The starting design was a 70-residue minibinder directed at a cupin domain-containing protein from Kamptonema.

Target: MKSLPILEKTAIDSGEIVNVSPSQTLDNHVHASTEYMMVLEGELELAMQNPKIGWWYRKICVSGECYEIRPGWVHHVTNLSGERDAMIQRFYE

Starting design: MKEEAEAILKEIESLIPQLSPKNQRIQQQSLDYLKSKFDKAVTGGKEDFKRRMTAATAIRDFIKGLVANQ

Predicted starting complex, target first:
């Protein structure tokens, strides 16, 4: 699936740039607002759990793309490289 | 190569003032990140430059979306 631009959203409340070390998984978390994750460097696996049915969806996220994570979806990311850092930028509505 | 980096940074610099004050602060972090990465390009090769341009393009496009939707 193509990354979605943030053209339909009105505001960003906060943002951060995060380094993900080789093979590191950033722990599960969930937000009441939409998160947008931009991959600045590297490749990561994004895992997201649909809160209504409990199923996990996994997607390989590549540099230069932006991914929308819906409110209420528990999610984590894993740097798939054992050798290189990945960099992501997260924005929250 | 260096001209492309300067051009995209300049474009981002022109977009940021069009955002709300809060979003200007948030996106200034993105610009500062890019400037730091391009400053380190003195030691990088073609692949490092390409990666930095990919990040810059993603950031520029994200900010353009924010401007378009405010």
């Amino acid at each position: 699936m193509k990354s979605l631009p943030i053209l339909e959203k009105t505001a960003i409340d906060s943002g951060e740039i995060v380094n993900v070390s080789p093979s590191q998984t950033l722990d599960n978390h969930v937000h009441a607002s939409t998160e947008y994750m931009m991959v600045l460097e590297g490749e990561l696996e994004l895992a997201m759990q649909n809160p209504k049915i409990g199923w996990w969806y996994r997607k390989i996220c590549v540099s230069g793309e932006c991914y929308e994570i819906r409110p209420g979806w528990v999610h984590h990311v894993t740097n798939l490289s054992g050798e290189r850092d990945a960099m992501i930028q997260r924005f929250y509505e | 190569m260096k001209e492309e980096a300067e051009a995209i940074l300049k474009e981002i610099e022109s977009l940021i003032p069009q955002l709300s004050p809060k979003n200007q602060r948030i996106q200034q972090q993105s610009l500062d990140y890019l400037k730091s990465k391009f400053d380190k390009a003195v030691t990088g090769g073609k692949e490092d430059f390409k990666r930095r341009m990919t990040a810059a393009t993603a950031i520029r496009d994200f900010i353009k979306g924010l401007v378009a939707n405010q």

The binder laid helices 2 and 3 across the target's strands and adjoining loops. Binder I26 and F62 met a hydrophobic patch around target I12 and F91, while binder Y33, A55 and I59 gathered around target L40. Polar links joined binder K22, S30 and N69 to target D13, Q89 and the L7 backbone, respectively. All structures and outcomes here were computed, and none was verified experimentally.

Each variant was built on and compared with the reference, the best design up to that point, initially the starting design.

## Variant 1: A55G

Binder A55, in helix 3, rested against target L40. With glycine there, predicted affinity was much lower, and no reliable binding mode emerged. Losing the methyl group probably removed a hydrophobic contact and loosened the helix.

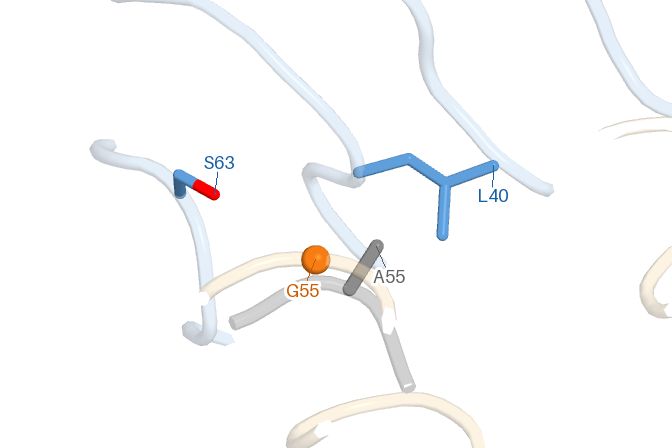
A55G near target L40 and S63, with the old side chain in gray, the new in orange and target residues in blue. Dashes in these pictures mark polar contacts in a single prediction; the text goes by what most predictions agree on, which may be fewer bonds.

## Variant 2: N23Q/Q27N

In helix 2, N23 grazed target A11 and I12, and Q27 lay against target F91. The pair was predicted to be highly damaging, and the binder's placement became uncertain. The shorter asparagine may have fallen short of F91, though either change could have been responsible.

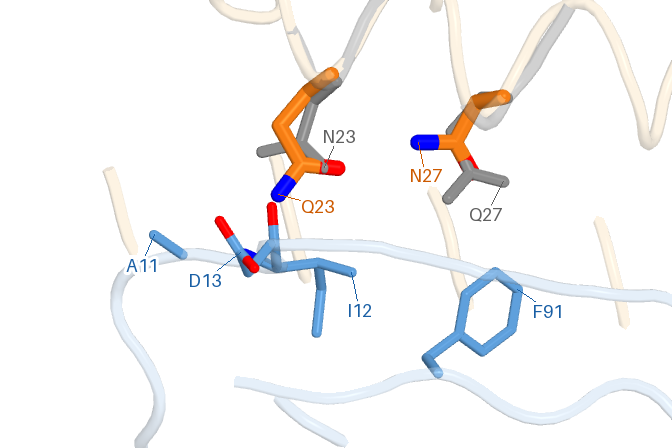
N23Q/Q27N overlaid on the reference pose, near target A11, I12, D13 and F91.

## Variant 3: K22E/N23V

Binder K22 formed a salt bridge with target D13, next to the lightly engaged N23. Predicted binding was reduced, with no dependable pose. Glutamate would be likely to repel D13, but valine's share was not isolated.

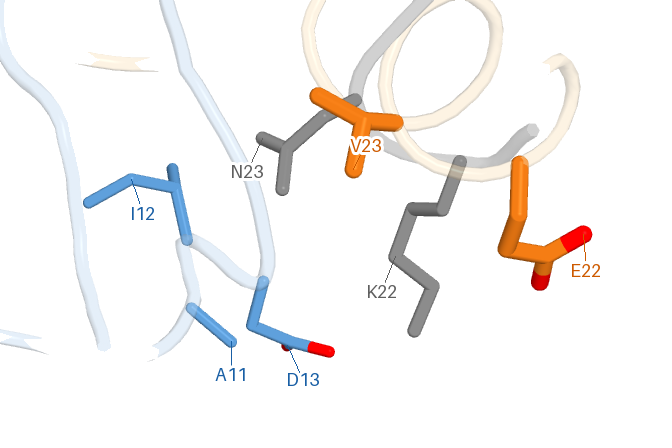
K22E/N23V superimposed on the reference pose, near target A11, I12 and D13.

## Variant 4: A58Q/I59V

On helix 3, A58 sat against target M38 and G64, and I59 against target L40. This variant was a far poorer predicted binder and could not be placed reliably. Glutamine may have crowded a close approach, or valine may have covered less of L40.

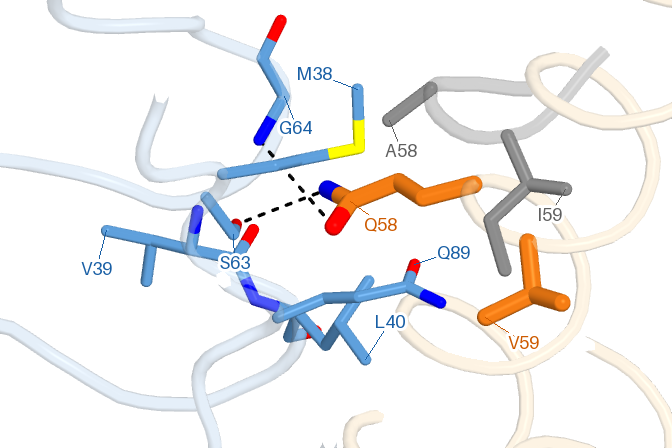
A58Q/I59V with target M38, L40, S63 and G64.

## Variant 5: F62L

The ring of binder F62 nestled among target I12, M38, C66 and F91. Leucine was expected to reduce affinity sharply and left the pose unresolved. Hydrophobicity alone seemed insufficient for a site suited to a broad, flat ring.

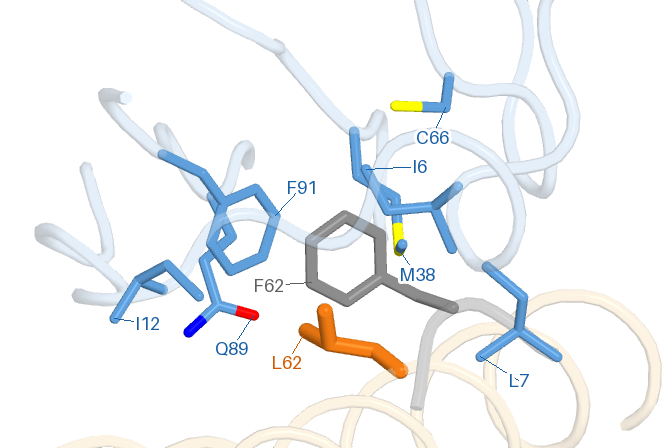
F62L among target I12, M38, C66 and F91.

## Variant 6: A55F/I59Y

Binder A55 and I59 both touched target L40. Predicted affinity was far lower with aromatics at these positions, and no clear complex formed in the model. The rings probably needed more room than this surface allowed.

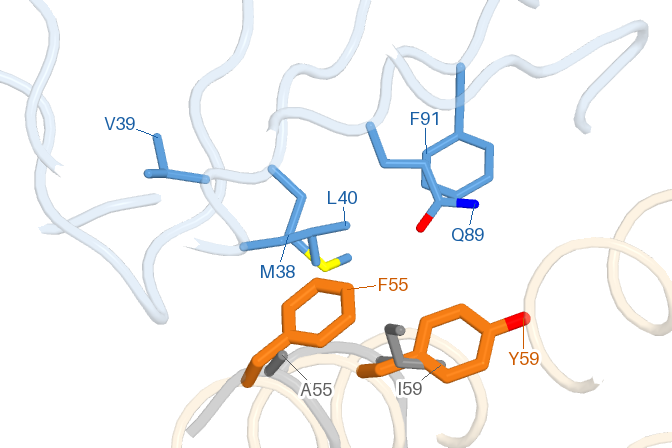
A55F/I59Y overlaid on the reference pose, near target M38, V39 and L40.

## Variant 7: N69R

At the end of helix 3, N69 leaned on target L7 and hydrogen-bonded to its backbone. Arginine was predicted to be severely damaging, leaving no trustworthy pose. Its long side chain probably could not reproduce the amide's short-range bond.

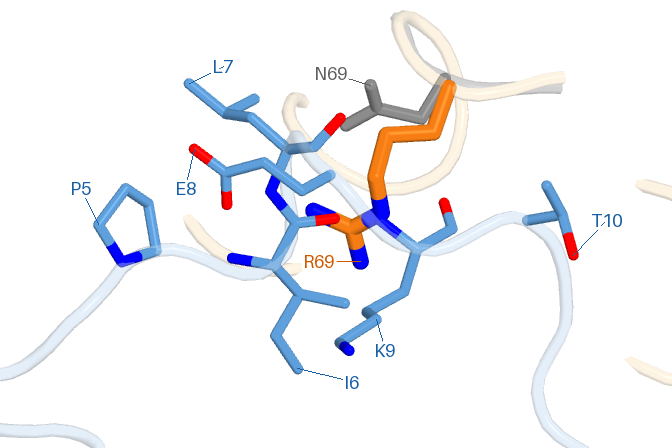
N69R placed on the reference pose, beside target L7, E8 and K9.

## Variant 8: N23L/N69K

These changes replaced binder N23, at the fringe of target A11 and I12, and N69, the partner of target L7. Predicted binding was greatly reduced and the pose was uncertain. As with arginine, losing the amide at 69 offered an explanation, although leucine may have contributed.

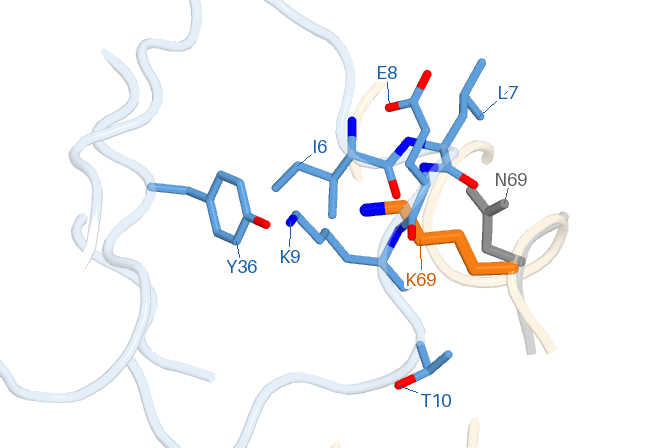
N69K overlaid on the reference pose, beside target L7, E8 and K9.

## Variant 9: A55V

Valine replaced the binder alanine facing target L40. The result was a much poorer predicted binder without a settled pose. Together with glycine and phenylalanine, this suggested a site needing both small size and good helix propensity, which β-branched valine lacks.

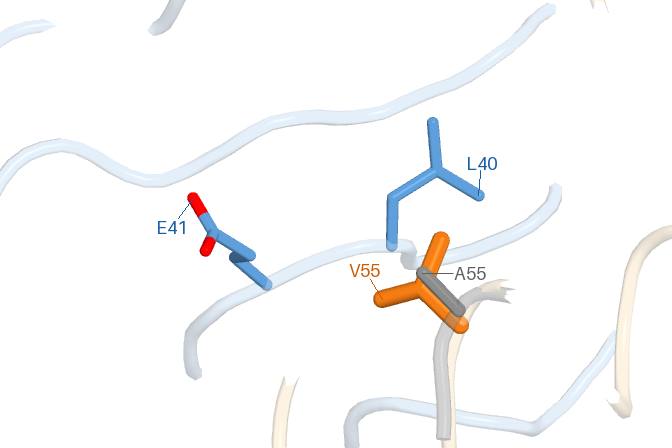
A55V superimposed on the reference pose, near target L40 and E41.

## Variant 10: I26M

Binder I26, in helix 2, fitted against target I12, S14 and F91. Methionine was expected to reduce affinity greatly, and its contacts could not be established. A flexible, unbranched chain may have filled this space less well than compact isoleucine.

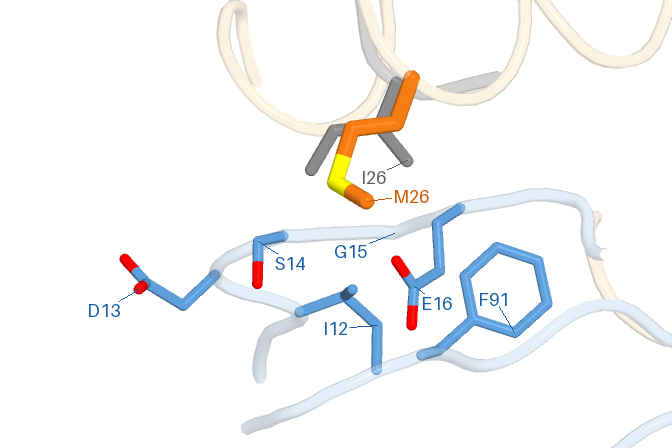
I26M overlaid on the reference pose, near target I12, S14 and F91.

## Variant 11: S30F/Q70Y

Binder S30 hydrogen-bonded to target Q89, while the terminal Q70 only brushed target T10. Predicted affinity was much lower, with no reliable docking. Phenylalanine removed the hydroxyl and added bulk mid-interface, making it the likelier, though unproven, cause.

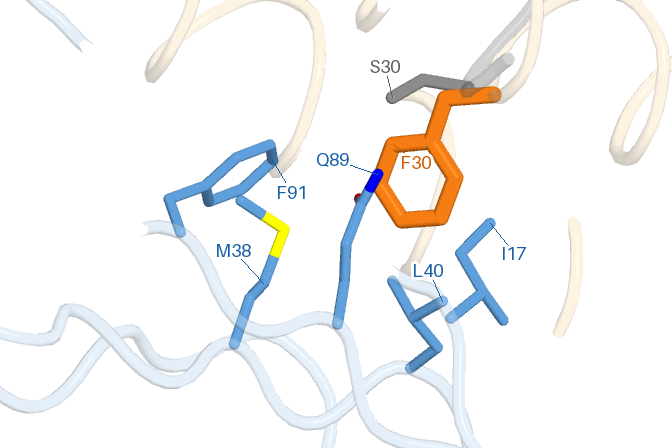
S30F placed on the reference pose, near target I17, Q89 and F91.

## Variant 12: P17A/Q27M

Binder P17, in helix 1, had no lasting contact with the target, whereas Q27 lay against target F91. Predicted binding was improved, and this variant became the reference.

A17 stayed clear of the target and M27 kept the F91 contact. Elsewhere, binder Q29 gained a hydrogen bond to the target G15 backbone, Y33 gained one to target E41, and F62 reached target Y36. Methionine may suit an aromatic neighbour better than a polar amide does, and alanine may have steadied helix 1. Their effects were not separated.

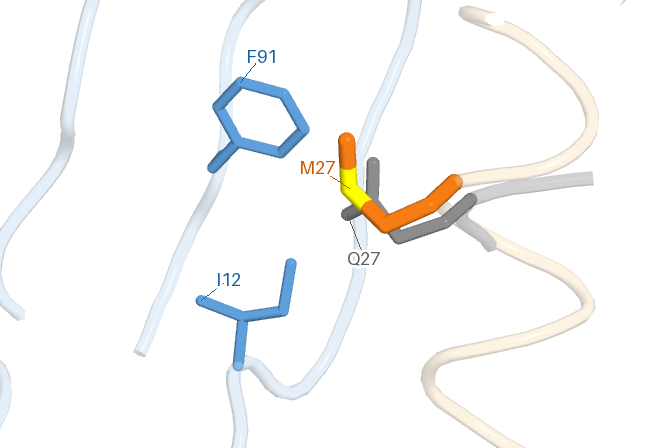
Q27M beside target I12 and F91.

## Variant 13: G65V

Binder G65, in helix 3, made no persistent contact with the target. Valine was expected to enhance affinity and was carried forward into a new reference.

V65 settled against target L4 and L7, probably burying hydrophobic loop surface that glycine had left uncovered. Binder N23 gained a hydrogen bond to the target T10 backbone, and Q70 met T10 too. The binder's Q29 bond to target G15 was lost, as were F62's contact with target Y36 and one between N69 and target E8.

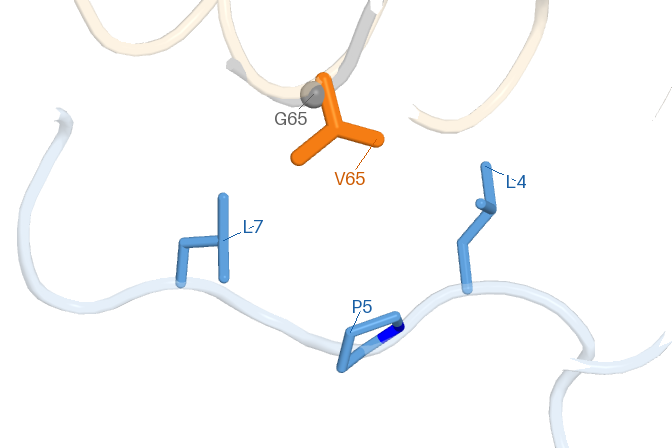
G65V beside target L4, P5 and L7.

## Variant 14: N23W/S30Y

Binder N23 now hydrogen-bonded to the backbone of target T10 and I12, and S30 to target Q89. The changes were predicted to be highly damaging, and no pose could be trusted. Either large ring might have obstructed helix 2.

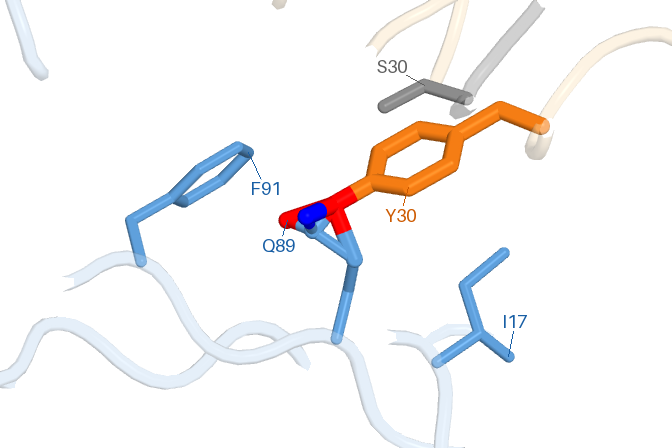
S30Y near target I17, Q89 and F91.

## Variant 15: Y33F/F62D

Binder Y33 covered target I17, L40 and M87, while F62 touched target M38 and F91. Predicted binding was drastically reduced, with no well-defined complex. Burying aspartate's charge in a hydrophobic patch was probably costly, though Y33F may have added to the loss.

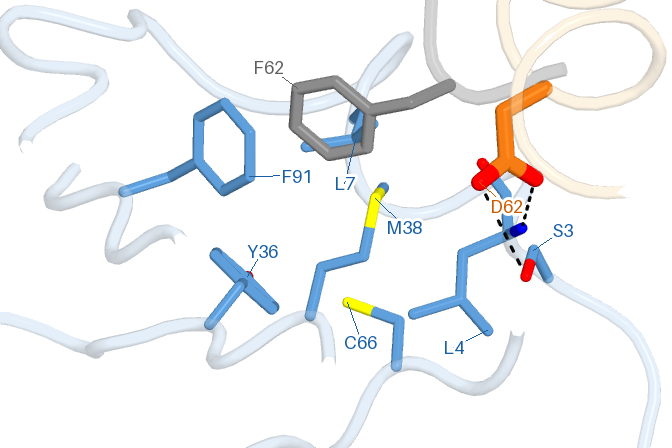
F62D near target Y36, M38, C66 and F91.

## Variant 16: Y33F/K37R

In helix 2, Y33 lay over target I17, L40 and M87, and K37 formed a salt bridge with target E41. Predicted affinity was lower. F33 and R37 preserved those contacts, which therefore did not explain the decline. Loss of the tyrosine hydroxyl, seen earlier bonding to E41, was one possibility.

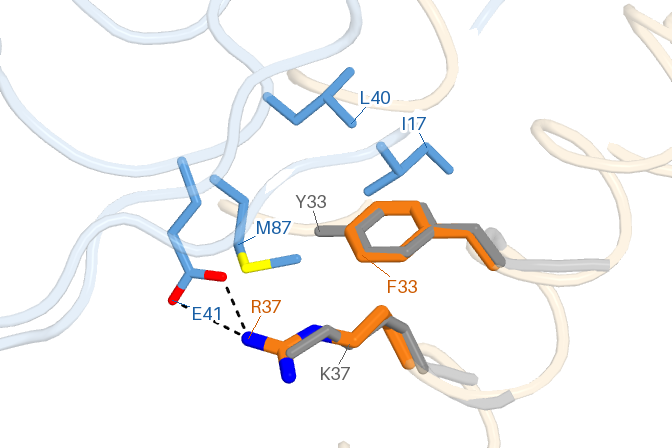
Y33F/K37R with target I17, L40, E41 and M87.

## Variant 17: N23S/K50E/R52F

Binder N23 bonded to the backbone of target T10 and I12, while K50 and R52, in helix 3, had no sustained target contacts. The variant was a better predicted binder and became the reference.

S23 only skimmed target I12, and E50 and F52 remained off the interface. Binder Q29 regained its bond to the target G15 backbone, while Q70 lost contact with target T10. The contacts did not account for the gain, and no single change could be credited, but N23's hydrogen bonds appeared dispensable.

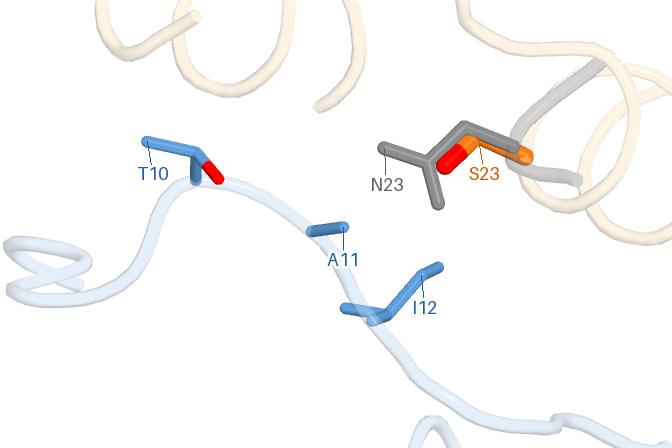
N23S near target T10, A11 and I12.

## Variant 18: S30K/D61E/V65H

Binder S30 bonded to target Q89, D61 lightly touched target L4, and V65 rested on target L4 and L7. This combination was a far poorer predicted binder, and its placement was unreliable. Lysine may have been too long for position 30, or histidine too polar for the leucines. D61E was not tested alone.

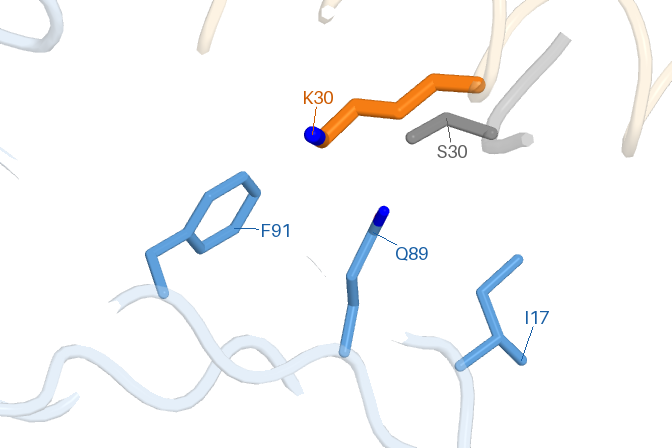
S30K near target I17, Q89 and F91.

## Variant 19: K37M

Binder K37 paired with target E41 in a salt bridge. With methionine, predicted binding was essentially unchanged, and the reference was retained. M37 made no consistent target contact, suggesting that the bridge contributed little, as is common for ion pairs exposed to water.

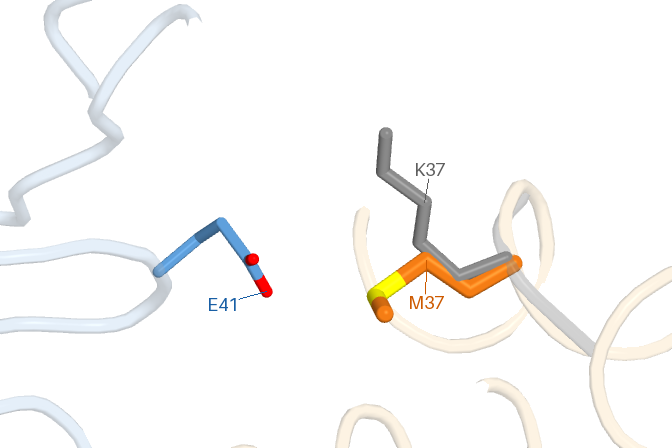
K37M near target E41.

## The final design

Variant 17 was the best overall, carrying P17A/N23S/Q27M/K50E/R52F/G65V. Its predicted binding was greatly improved over the starting design, and its interface was modelled with confidence.

Final design: MKEEAEAILKEIESLIAQLSPKSQRIMQQSLDYLKSKFDKAVTGGKEDFERFMTAATAIRDFIKVLVANQ

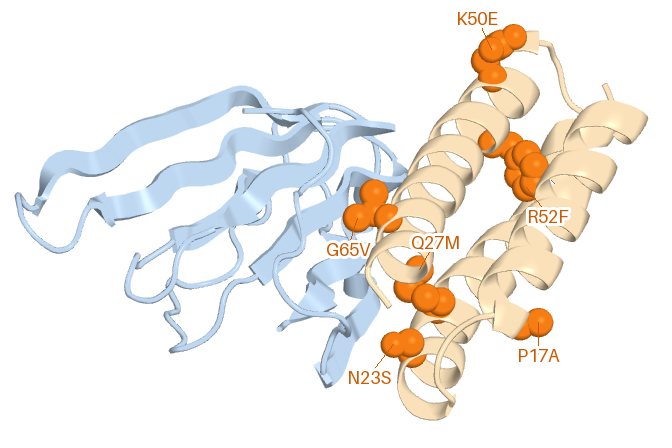
The final complex, with the target in pale blue, the binder in pale orange and side chains differing from the start as orange spheres.

## What the predictions favored

The predictions favored a closely fitted hydrophobic core: binder F62 among target I12, Y36, M38, C66 and F91, compact I26 beside target I12 and F91, and alanine at 55 against target L40. Binder Y33, A58 and I59 completed this surface. Valine at 65 extended it to target L4 and L7 and was the only gain traced to a single change. Methionine at 27, against target F91, was favored together with P17A.

Among polar contacts, the predictions supported the short amide of binder N69 at the target L7 backbone. They also supported a small hydroxyl at 30 for target Q89 and a positive charge at 22 for target D13, although these positions were only changed in combination. The charge at binder 37 and the backbone bonds from 23 appeared optional.

The predictions argued against long basic residues at 69 and against even conservative swaps such as I26M, F62L, A55G and A55V. With less certainty, they disfavored bulk at 23, 30 and 58, an aromatic ring at 59, acidic residues at 22 and 62, and removal of the Y33 hydroxyl.